Researcher: The target is the KH domain of human poly(rC)-binding protein 2.

Target sequence: TTSHELTIPNDLIGCIIGRQGAKINEIRQMSGAQIKIANPVEGSTDRQVTITGSAASISLAQYLI

Starting antibody Fv: VH: EVQLVQSGAEVKKPGASVKVSCKASGYTFTNYAIHWVRQAPGQGLEWIGYIFPKVSFTTYRRKFQGRVTMTADTSTSTVYMELSSLRSEDTAVYYCAREERRIASKWLDYWGQGTLVTVSS VL: DVQVTQSPSSLSASVGDRVTITCRSSQSLDYSDGNNPLSWYLHKPGKAPQLLIYEASNRASGVPDRFSGSGSGTDFTLTISSLQPEDFATYYCQQADSPSSTFGQGTKVEIK

This is the structural model for those sequences.
Amino acid sequence: TTSHELTIPNDLIGCIIGRQGAKINEIRQMSGAQIKIANPVEGSTDRQVTITGSAASISLAQYLI
Amino acid sequence: EVQLVQSGAEVKKPGASVKVSCKASGYTFTNYAIHWVRQAPGQGLEWIGYIFPKVSFTTYRRKFQGRVTMTADTSTSTVYMELSSLRSEDTAVYYCAREERRIASKWLDYWGQGTLVTVSS
Amino acid sequence: DVQVTQSPSSLSASVGDRVTITCRSSQSLDYSDGNNPLSWYLHKPGKAPQLLIYEASNRASGVPDRFSGSGSGTDFTLTISSLQPEDFATYYCQQADSPSSTFGQGTKVEIK
Repeated sequence: TTSHELTIPNDLIGCIIGRQGAKINEIRQMSGAQIKIANPVEGSTDRQVTITGSAASISLAQYLI
Repeated sequence: EVQLVQSGAEVKKPGASVKVSCKASGYTFTNYAIHWVRQAPGQGLEWIGYIFPKVSFTTYRRKFQGRVTMTADTSTSTVYMELSSLRSEDTAVYYCAREERRIASKWLDYWGQGTLVTVSS
Repeated sequence: DVQVTQSPSSLSASVGDRVTITCRSSQSLDYSDGNNPLSWYLHKPGKAPQLLIYEASNRASGVPDRFSGSGSGTDFTLTISSLQPEDFATYYCQQADSPSSTFGQGTKVEIK
């Protein structure tokens, strides 16, 4: 397994998480990847998102996001 | 530039299968999903599903699950949609379309010319 | 699945008229940041559909500025400010919020 990091604007992170986390959970299930969204950092306009898994799982998770 | 060129019209009998091709050019084939959409006579556009060629990931509308199969051949930059157990209501023009996307949004920016599939006895 | 419904199903208009078509989704397409994954397409018989508007309000490349999109949440509108002869076609909205995509049933714009 490997990890890939993304930087996503704070104003789009809600779209990726979805209502009650439904969207991000679906992405986790469909891709088979672990997806971690870092806590907000004061002064930053972005959130770190780490995707961990096989190369195929990471590619699919990135696409779904 | 970006082009999606589909295979020619097909005439089939009920119960048969049809396989429609969509050859892509002008962009990095594996980076974009290809959607399939159909329009039956007198009806609106109906989404069938998509394939993401990089990892051969597919998603199909529930109504087509079990009857549709989408595949991709990266060596020829071509996607295929096969629909089995055909009935007369499957008569339609079938389109492939490329998905353009941003984080958390997507749309269909380039479309193939359409393939008429006629199912009649 | 998220469903979208267009209104009206058809309309008759003259060249130069202002035309408004609405699209309503069964669930809000807004999230906390206001992203609206809804697009509009034009479709003429014998031709492939053509993208007009993406993300609710952005015109696609080459689309005349008489076409505009607006709306958020559940209600979206496509407006043609001054209808031209080439604009007589069927228009579709599409939501892309979930893995499955759905189109509206279409709005046919006909010559009066």

Modeller: Every structure and binding effect here is a computer prediction, not a measurement.

Researcher: Numbering each chain sequentially, what happens with heavy-chain F52Y and light-chain P99A?

Modeller: The predicted effect is neutral, so the starting design stays. Phe52 rests against target Tyr63, and Pro99 against target Glu26 and Met30. Tyrosine adds a hydroxyl and alanine removes a ring, but the mutant's pose is too uncertain to show how either fits.

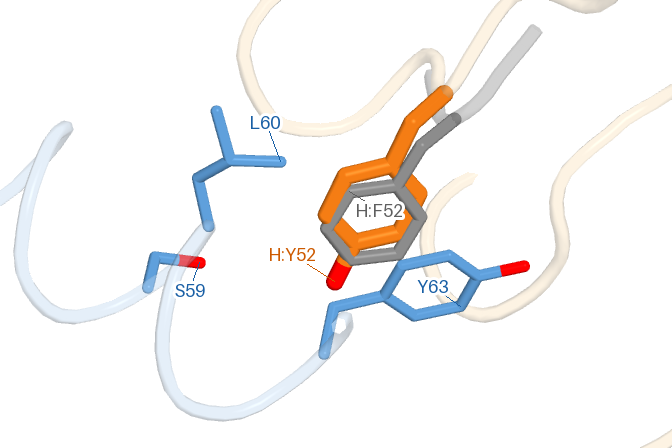
Heavy-chain F52Y, with the old side chain gray, the new one orange, and target Ser59, Leu60 and Tyr63 blue. These views use one predicted model apiece and draw its polar contacts as dashes; the text goes by what most predictions agree on, which may be fewer bonds.

Researcher: What about heavy-chain I103F with light-chain Q27I?

Modeller: The modelled interaction gets weaker. Ile103 nestles among target Ile8, Leu12 and Ile16, while Gln27 has no lasting contact. A rigid ring may fit that aliphatic patch poorly, though there is no reliable pose to confirm it.

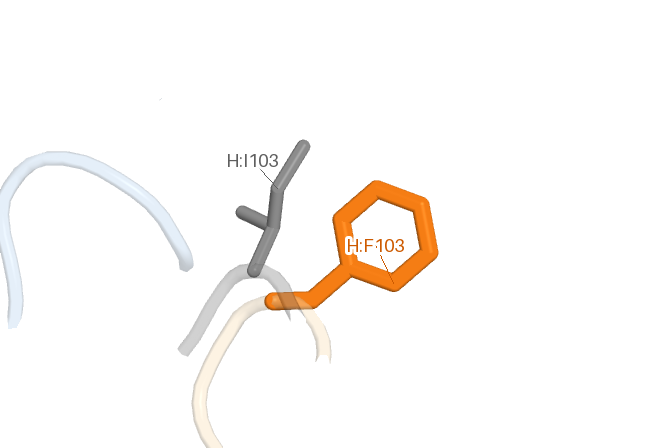
Heavy-chain I103F, with the old binder overlaid on the new pose.

Researcher: And heavy-chain T59W, E99Y and A104W with light-chain D33V?

Modeller: The predicted effect is negative. Originally, Thr59 grazes target Met30, Glu99 hydrogen-bonds to target Tyr63, and Asp33 meets target Asp11 and Leu12. Ala104 touches target Cys15 and pairs backbones with target Ile65. Three bulky aromatics could crowd these sites, but their placement is unresolved.

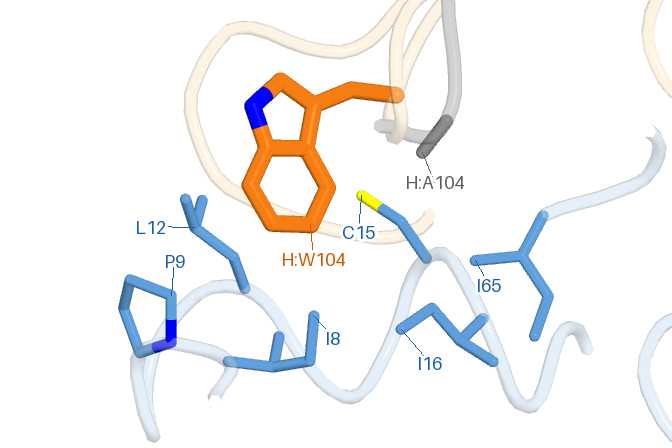
Heavy-chain A104W with target Ile8, Pro9, Leu12, Cys15, Ile16 and Ile65.

Researcher: How do heavy-chain V55H and E99V fare with light-chain Q27Y and S28W?

Modeller: They weaken the modelled interaction. Val55 lies against target Ala56 and Leu60, a nonpolar spot that may disfavor histidine. Valine cannot reproduce Glu99's hydrogen bond, and tryptophan might disturb Ser28's backbone bond to target Arg19. Without a dependable pose, these remain guesses.

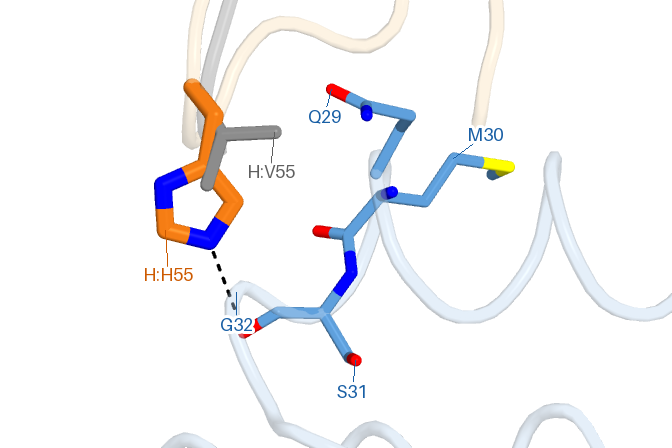
Heavy-chain V55H in overlay, with target Gln29, Met30, Ser31 and Gly32.

Researcher: What comes of heavy-chain E99L with light-chain L29H, N58K and P99L?

Modeller: The predicted effect is positive, making this the best design so far. Heavy-chain Leu99 gives up the hydrogen bond to target Tyr63 but still presses against it, perhaps sparing the cost of burying a charge. Light-chain Leu99 keeps proline's contacts with target Glu26 and Met30; His29 and Lys58 have no stable target partners.

Elsewhere, heavy-chain Phe52 reaches target Leu60, and heavy-chain Arg101 and Lys106 gain hydrogen bonds to the target backbone at Gln62 and Leu64, respectively. Light-chain Asn35 leaves target Cys15. No single substitution can take the credit.

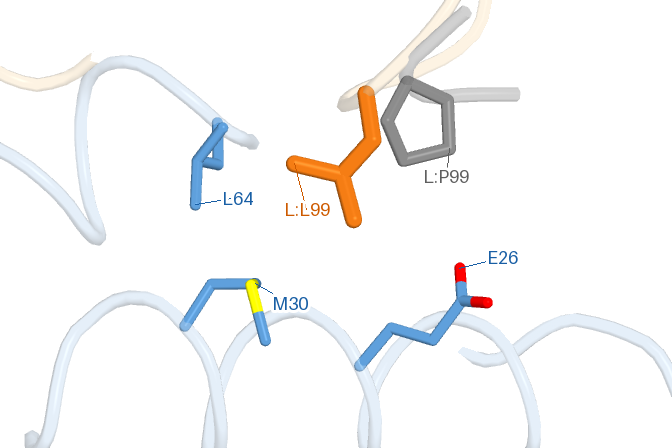
Light-chain P99L with target Glu26, Met30 and Leu64.

Researcher: From there, what about heavy-chain F57I, L99V and I103S with light-chain D97Q?

Modeller: The modelled interaction gets much weaker. Three hydrophobic side chains shrink: Phe57 on target Met30 and Leu60, Leu99 on target Tyr63, and Ile103 on the aliphatic patch. Asp97, which brushes target Lys23, loses its charge. Lost nonpolar packing is a plausible cause, though the mutant cannot be placed reliably.

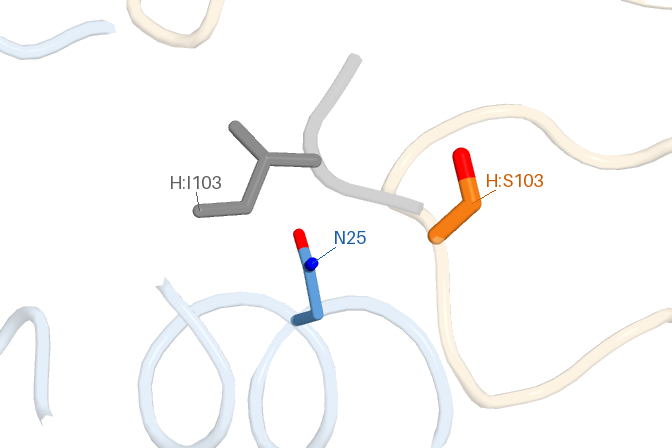
Heavy-chain I103S in overlay, with target Asn25.

Researcher: And heavy-chain K106R with light-chain D30L?

Modeller: The modelled interaction gets stronger, and both carry forward. Lys106 hydrogen-bonds to the backbone of target Leu64; arginine bonds to that of Tyr63 too. Its broad guanidinium group can bridge neighboring carbonyls, which may explain the gain. Leu30 only skims target Arg19, as aspartate does, but could also contribute.

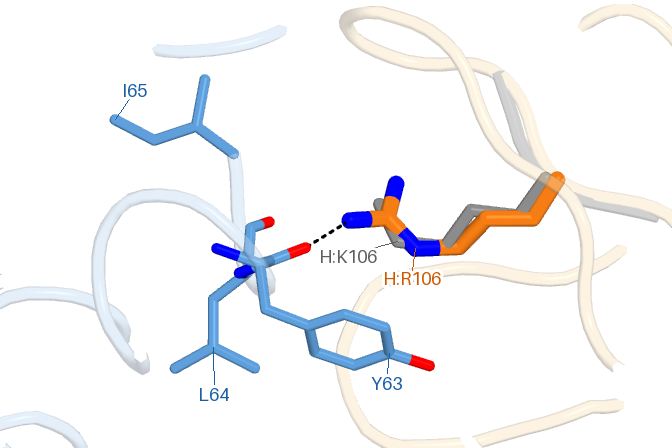
Heavy-chain K106R with target Tyr63, Leu64 and Ile65.

Researcher: What do heavy-chain N31D and light-chain Y31D, G34V and N35S do?

Modeller: The predicted effect is neutral, so none is kept. In the light chain, position 31 leaves target Lys23, Val34 takes over from Asn35 against target Cys15, and Ser98 loses its bond to the backbone of target Leu64.

Meanwhile, light-chain His29 hydrogen-bonds to target Arg19, light-chain Asp97 forms a salt bridge with target Lys23, and heavy-chain Lys54 meets target Ser59. Heavy-chain position 31 stays uninvolved. Gains and losses seem to cancel.

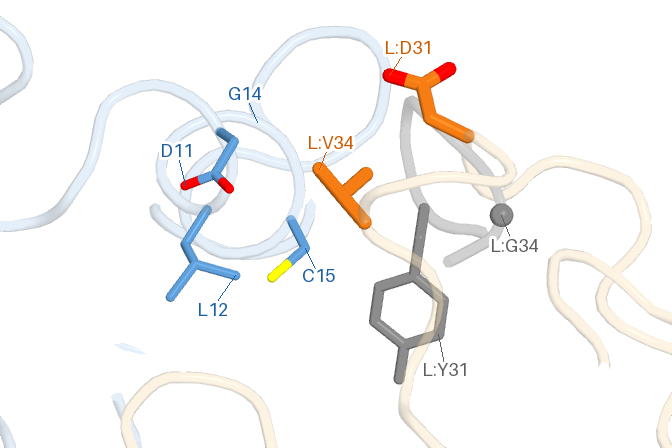
Light-chain Y31D and G34V in overlay, with target Asp11, Leu12, Gly14 and Cys15.

Researcher: Suppose heavy-chain N31D and light-chain Y31D and N35S come with light-chain A96H instead?

Modeller: The predicted effect is slightly positive, and this becomes the best design so far. Light-chain Asp31 trades tyrosine's packing against target Lys23 for a faint touch on target Arg19, whose charge may attract it. Ser35 just grazes target Leu12 and Cys15, and heavy-chain Ile103 loses Leu12. Neither His96 nor heavy-chain Asp31 engages the target steadily, so the contacts explain little of the gain.

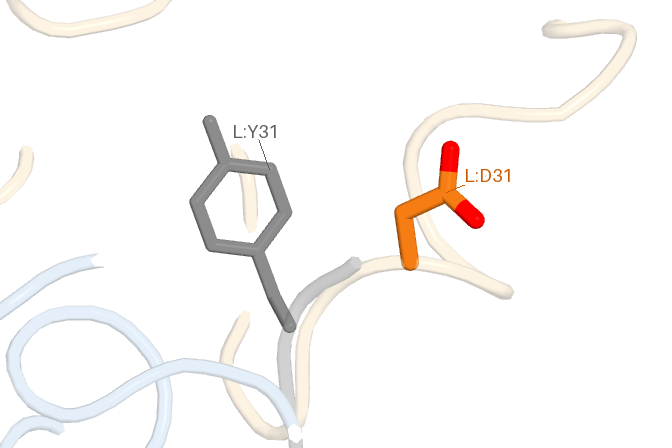
Light-chain Y31D, with the old binder overlaid on the new pose.

Researcher: How about heavy-chain L99E and E100P with light-chain H96M and L99G?

Modeller: The predicted effect is strongly negative. Charge returns to the position beside target Tyr63, and glycine removes the side chain covering target Glu26 and Leu64. Glu100 and His96 have no regular target contacts, although proline could reshape the heavy-chain loop. The resulting pose is uncertain.

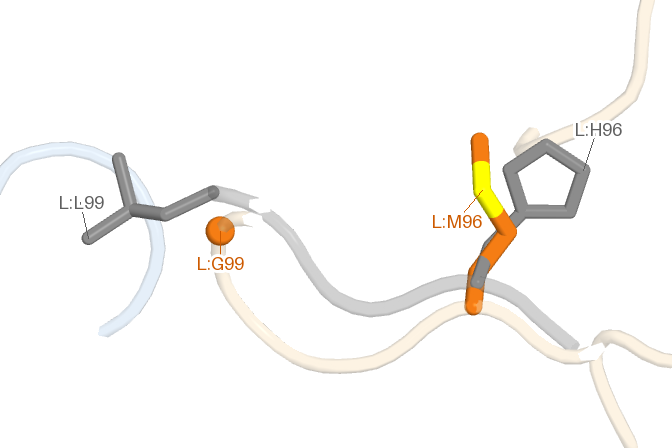
Light-chain L99G and H96M, with the old binder overlaid on the new pose.

Researcher: And heavy-chain L99V and R106G with light-chain L30D and S98L?

Modeller: A much weaker modelled interaction results. Glycine cannot make Arg106's bonds to the target backbone, and valine has less reach toward target Tyr63. Ser98, which lies against target Leu64 and hydrogen-bonds to target Lys23, loses its hydroxyl. Leu30 has no firm contact to lose. No trustworthy pose shows which loss matters.

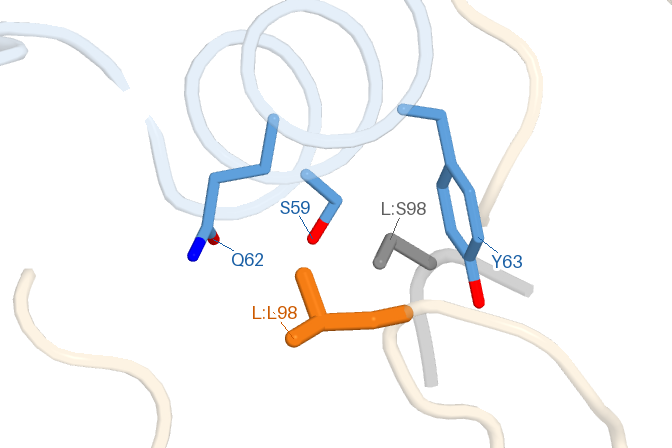
Light-chain S98L in overlay, with target Ser59, Gln62 and Tyr63.

Researcher: What follows from heavy-chain R106F with light-chain L30W, G34L and D97F?

Modeller: That mutant has a large negative predicted effect. Phenylalanine can replace neither Arg106's hydrogen bonds nor Asp97's salt bridge with target Lys23. Bulk also arrives at Leu30 and at Gly34, which skirts target Gly14 and Cys15. The new arrangement is unclear, but hydrophobic bulk seems a poor exchange for those polar links.

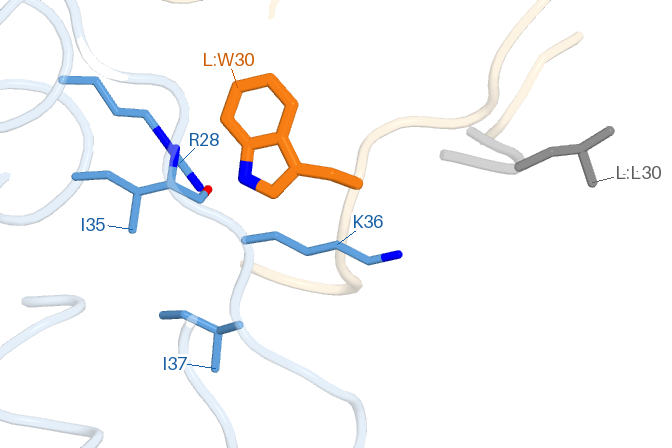
Light-chain L30W in overlay, with target Arg28, Ile35, Lys36 and Ile37.

Researcher: What about heavy-chain E100D with light-chain G34V?

Modeller: The modelled interaction is essentially unchanged, and neither is kept. Position 100 remains uninvolved, and Val34 loses glycine's faint contacts. Heavy-chain Ala104 and Arg106 gain packing against target Leu12 and Leu64, respectively, and the backbone of light-chain Ser28 bonds to target Arg19, without evident benefit.

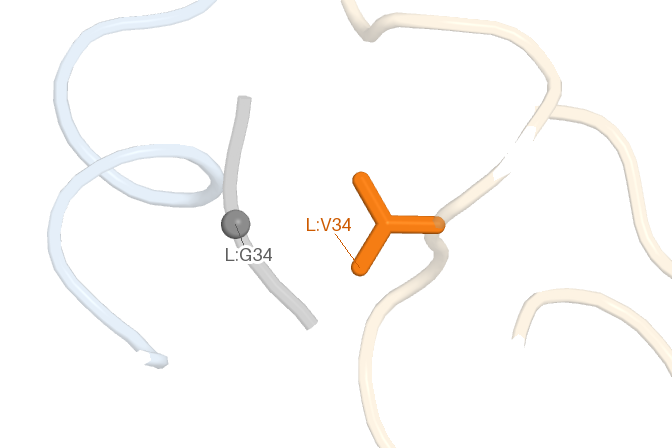
Light-chain G34V, with the old binder overlaid on the new pose.

Researcher: And heavy-chain L99N and I103P with light-chain L30D and G34V?

Modeller: The modelled interaction weakens sharply. Asparagine puts a polar group where leucine meets target Tyr63. Proline replaces the isoleucine against target Ile8 and Ile16 and may distort the loop. The light-chain positions have little contact to lose, so the heavy-chain pair looks more suspect, though no clear pose emerges.

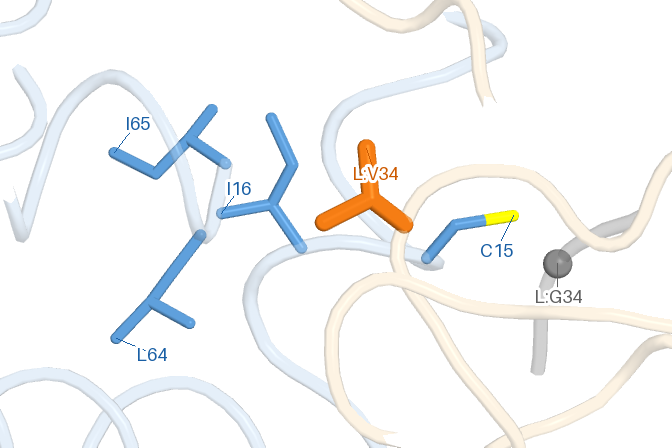
Light-chain G34V in overlay, with target Cys15, Ile16, Leu64 and Ile65.

Researcher: How does heavy-chain E100D do with light-chain S32G?

Modeller: The predicted effect is strongly negative. Neither original residue holds the target steadily, and the mutant's placement is doubtful, so contacts do not explain this. A change in loop shape is one possibility.

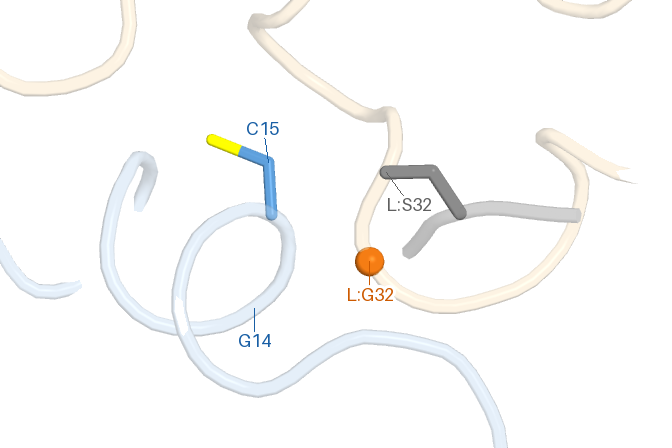
Light-chain S32G with target Gly14 and Cys15.

Researcher: What about heavy-chain A33L, Y50M and V55Y with light-chain G34F?

Modeller: They make the modelled interaction far weaker. Ala33 and Tyr50 both sit against target Tyr63, and Val55 against target Ala56 and Leu60. Enlarging the small residues while removing an aromatic ring may spoil the fit around this helix. Phe34 could also crowd target Gly14 and Cys15, but the geometry is unsettled.

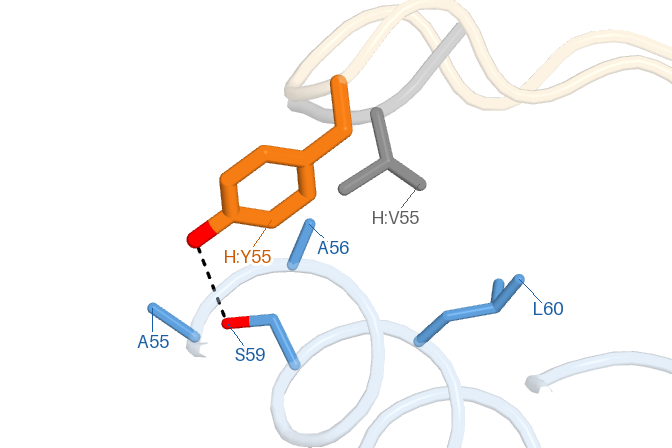
Heavy-chain V55Y with target Ala55, Ala56, Ser59 and Leu60.

Researcher: And heavy-chain A33E with light-chain G34Y?

Modeller: The predicted effect is again strongly negative. Glutamate brings length and charge where a methyl group meets target Tyr63, and tyrosine adds a ring where glycine skirts target Gly14 and Cys15. Either site may lack room; with both changed and no credible pose, I cannot say which.

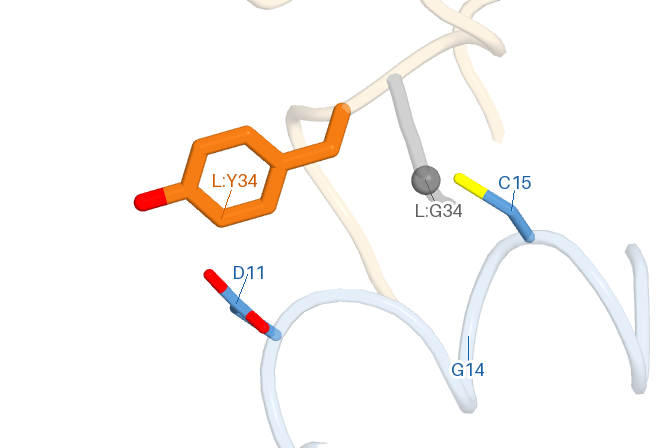
Light-chain G34Y with target Asp11, Gly14 and Cys15.

Researcher: What happens with light-chain S32G and P37L?

Modeller: The modelled interaction gets slightly stronger, and both join the best design so far. Gly32 now brushes target Cys15, and neighboring light-chain Asp31 settles against target Gly18. Position 37 has no persistent contact either way. Adding glycine and removing proline may let the loop relax. Since S32G also appears in a much weaker predicted complex, its partner substitution seems to matter.

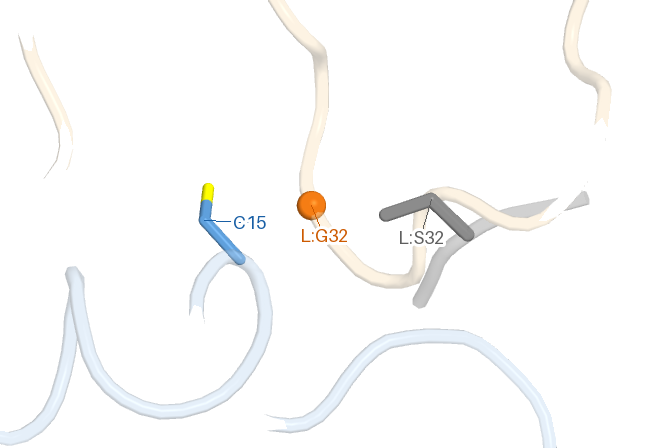
Light-chain S32G in overlay, with target Cys15.

Researcher: And heavy-chain R101Q with I103M?

Modeller: The predicted effect is strongly negative. Gln101 retains arginine's packing and backbone bond at target Tyr63 but loses the bond to target Gln62. Met103 shifts from target Ile8 to Pro9 and Leu12.

Heavy-chain Ala104 loses its backbone pairing with target Ile65, light-chain Asp31 leaves target Gly18, and light-chain Asp97 loses its salt bridge. New links from heavy-chain Arg106 to target Ile65 and from light-chain Leu30 to target Arg19 apparently cannot compensate.

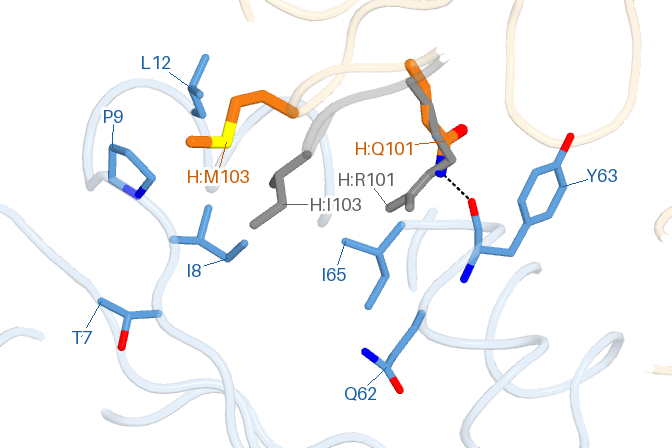
Heavy-chain I103M and R101Q with target Ile8, Pro9, Leu12, Gln62, Tyr63 and Ile65.

Researcher: Which design is best overall?

Modeller: The one that adds light-chain S32G and P37L. It also carries heavy-chain N31D, E99L and K106R, and light-chain L29H, D30L, Y31D, N35S, N58K, A96H and P99L. Its modelled interaction is far stronger than the starting design's, with moderate confidence in the interface.

Its sequence: VH: EVQLVQSGAEVKKPGASVKVSCKASGYTFTDYAIHWVRQAPGQGLEWIGYIFPKVSFTTYRRKFQGRVTMTADTSTSTVYMELSSLRSEDTAVYYCARLERRIASRWLDYWGQGTLVTVSS VL: DVQVTQSPSSLSASVGDRVTITCRSSQSHLDGDGSNLLSWYLHKPGKAPQLLIYEASKRASGVPDRFSGSGSGTDFTLTISSLQPEDFATYYCQQHDSLSSTFGQGTKVEIK

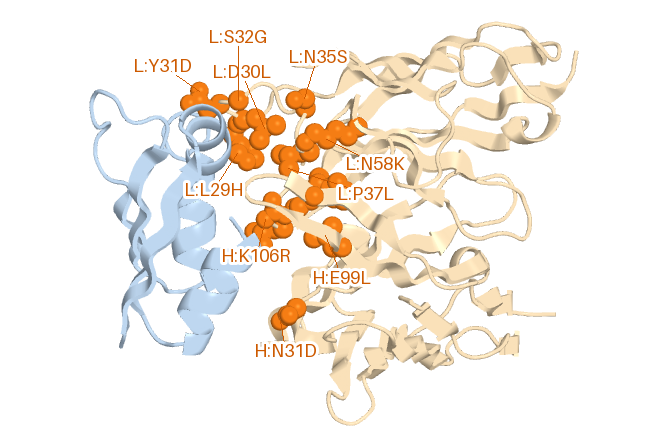
The whole final complex, with the target pale blue, the binder pale orange and the changed side chains as orange spheres.

Researcher: What does this target want from a binder?

Modeller: The predictions favor a snug, largely nonpolar surround for target Tyr63, built from the heavy chain's small Ala33, aromatic Tyr50 and Phe52, and aliphatic Leu99. Hydrophobic heavy-chain Val55 and Phe57 extend the cover over target Ala56, Leu60 and Met30, while branched Ile103 meets target Ile8. They also favor hydrogen bonds to the target backbone from Gln62 to Ile65, supplied by heavy-chain Arg101, Arg106 and the backbone of Ala104.

In the light chain, they favor acidic Asp97 opposite target Lys23, despite nearby target Glu26, along with small, polar Ser98 at target Leu64, nonpolar Leu99 at target Glu26 and Met30, and Asp31 beside target Gly18 and Arg19.

They disfavor bulk at heavy-chain 33 and 55, polar or shorter replacements for heavy-chain Leu99, and giving up Ile103 or either arginine. Because every mutant combines substitutions, each preference remains an inference.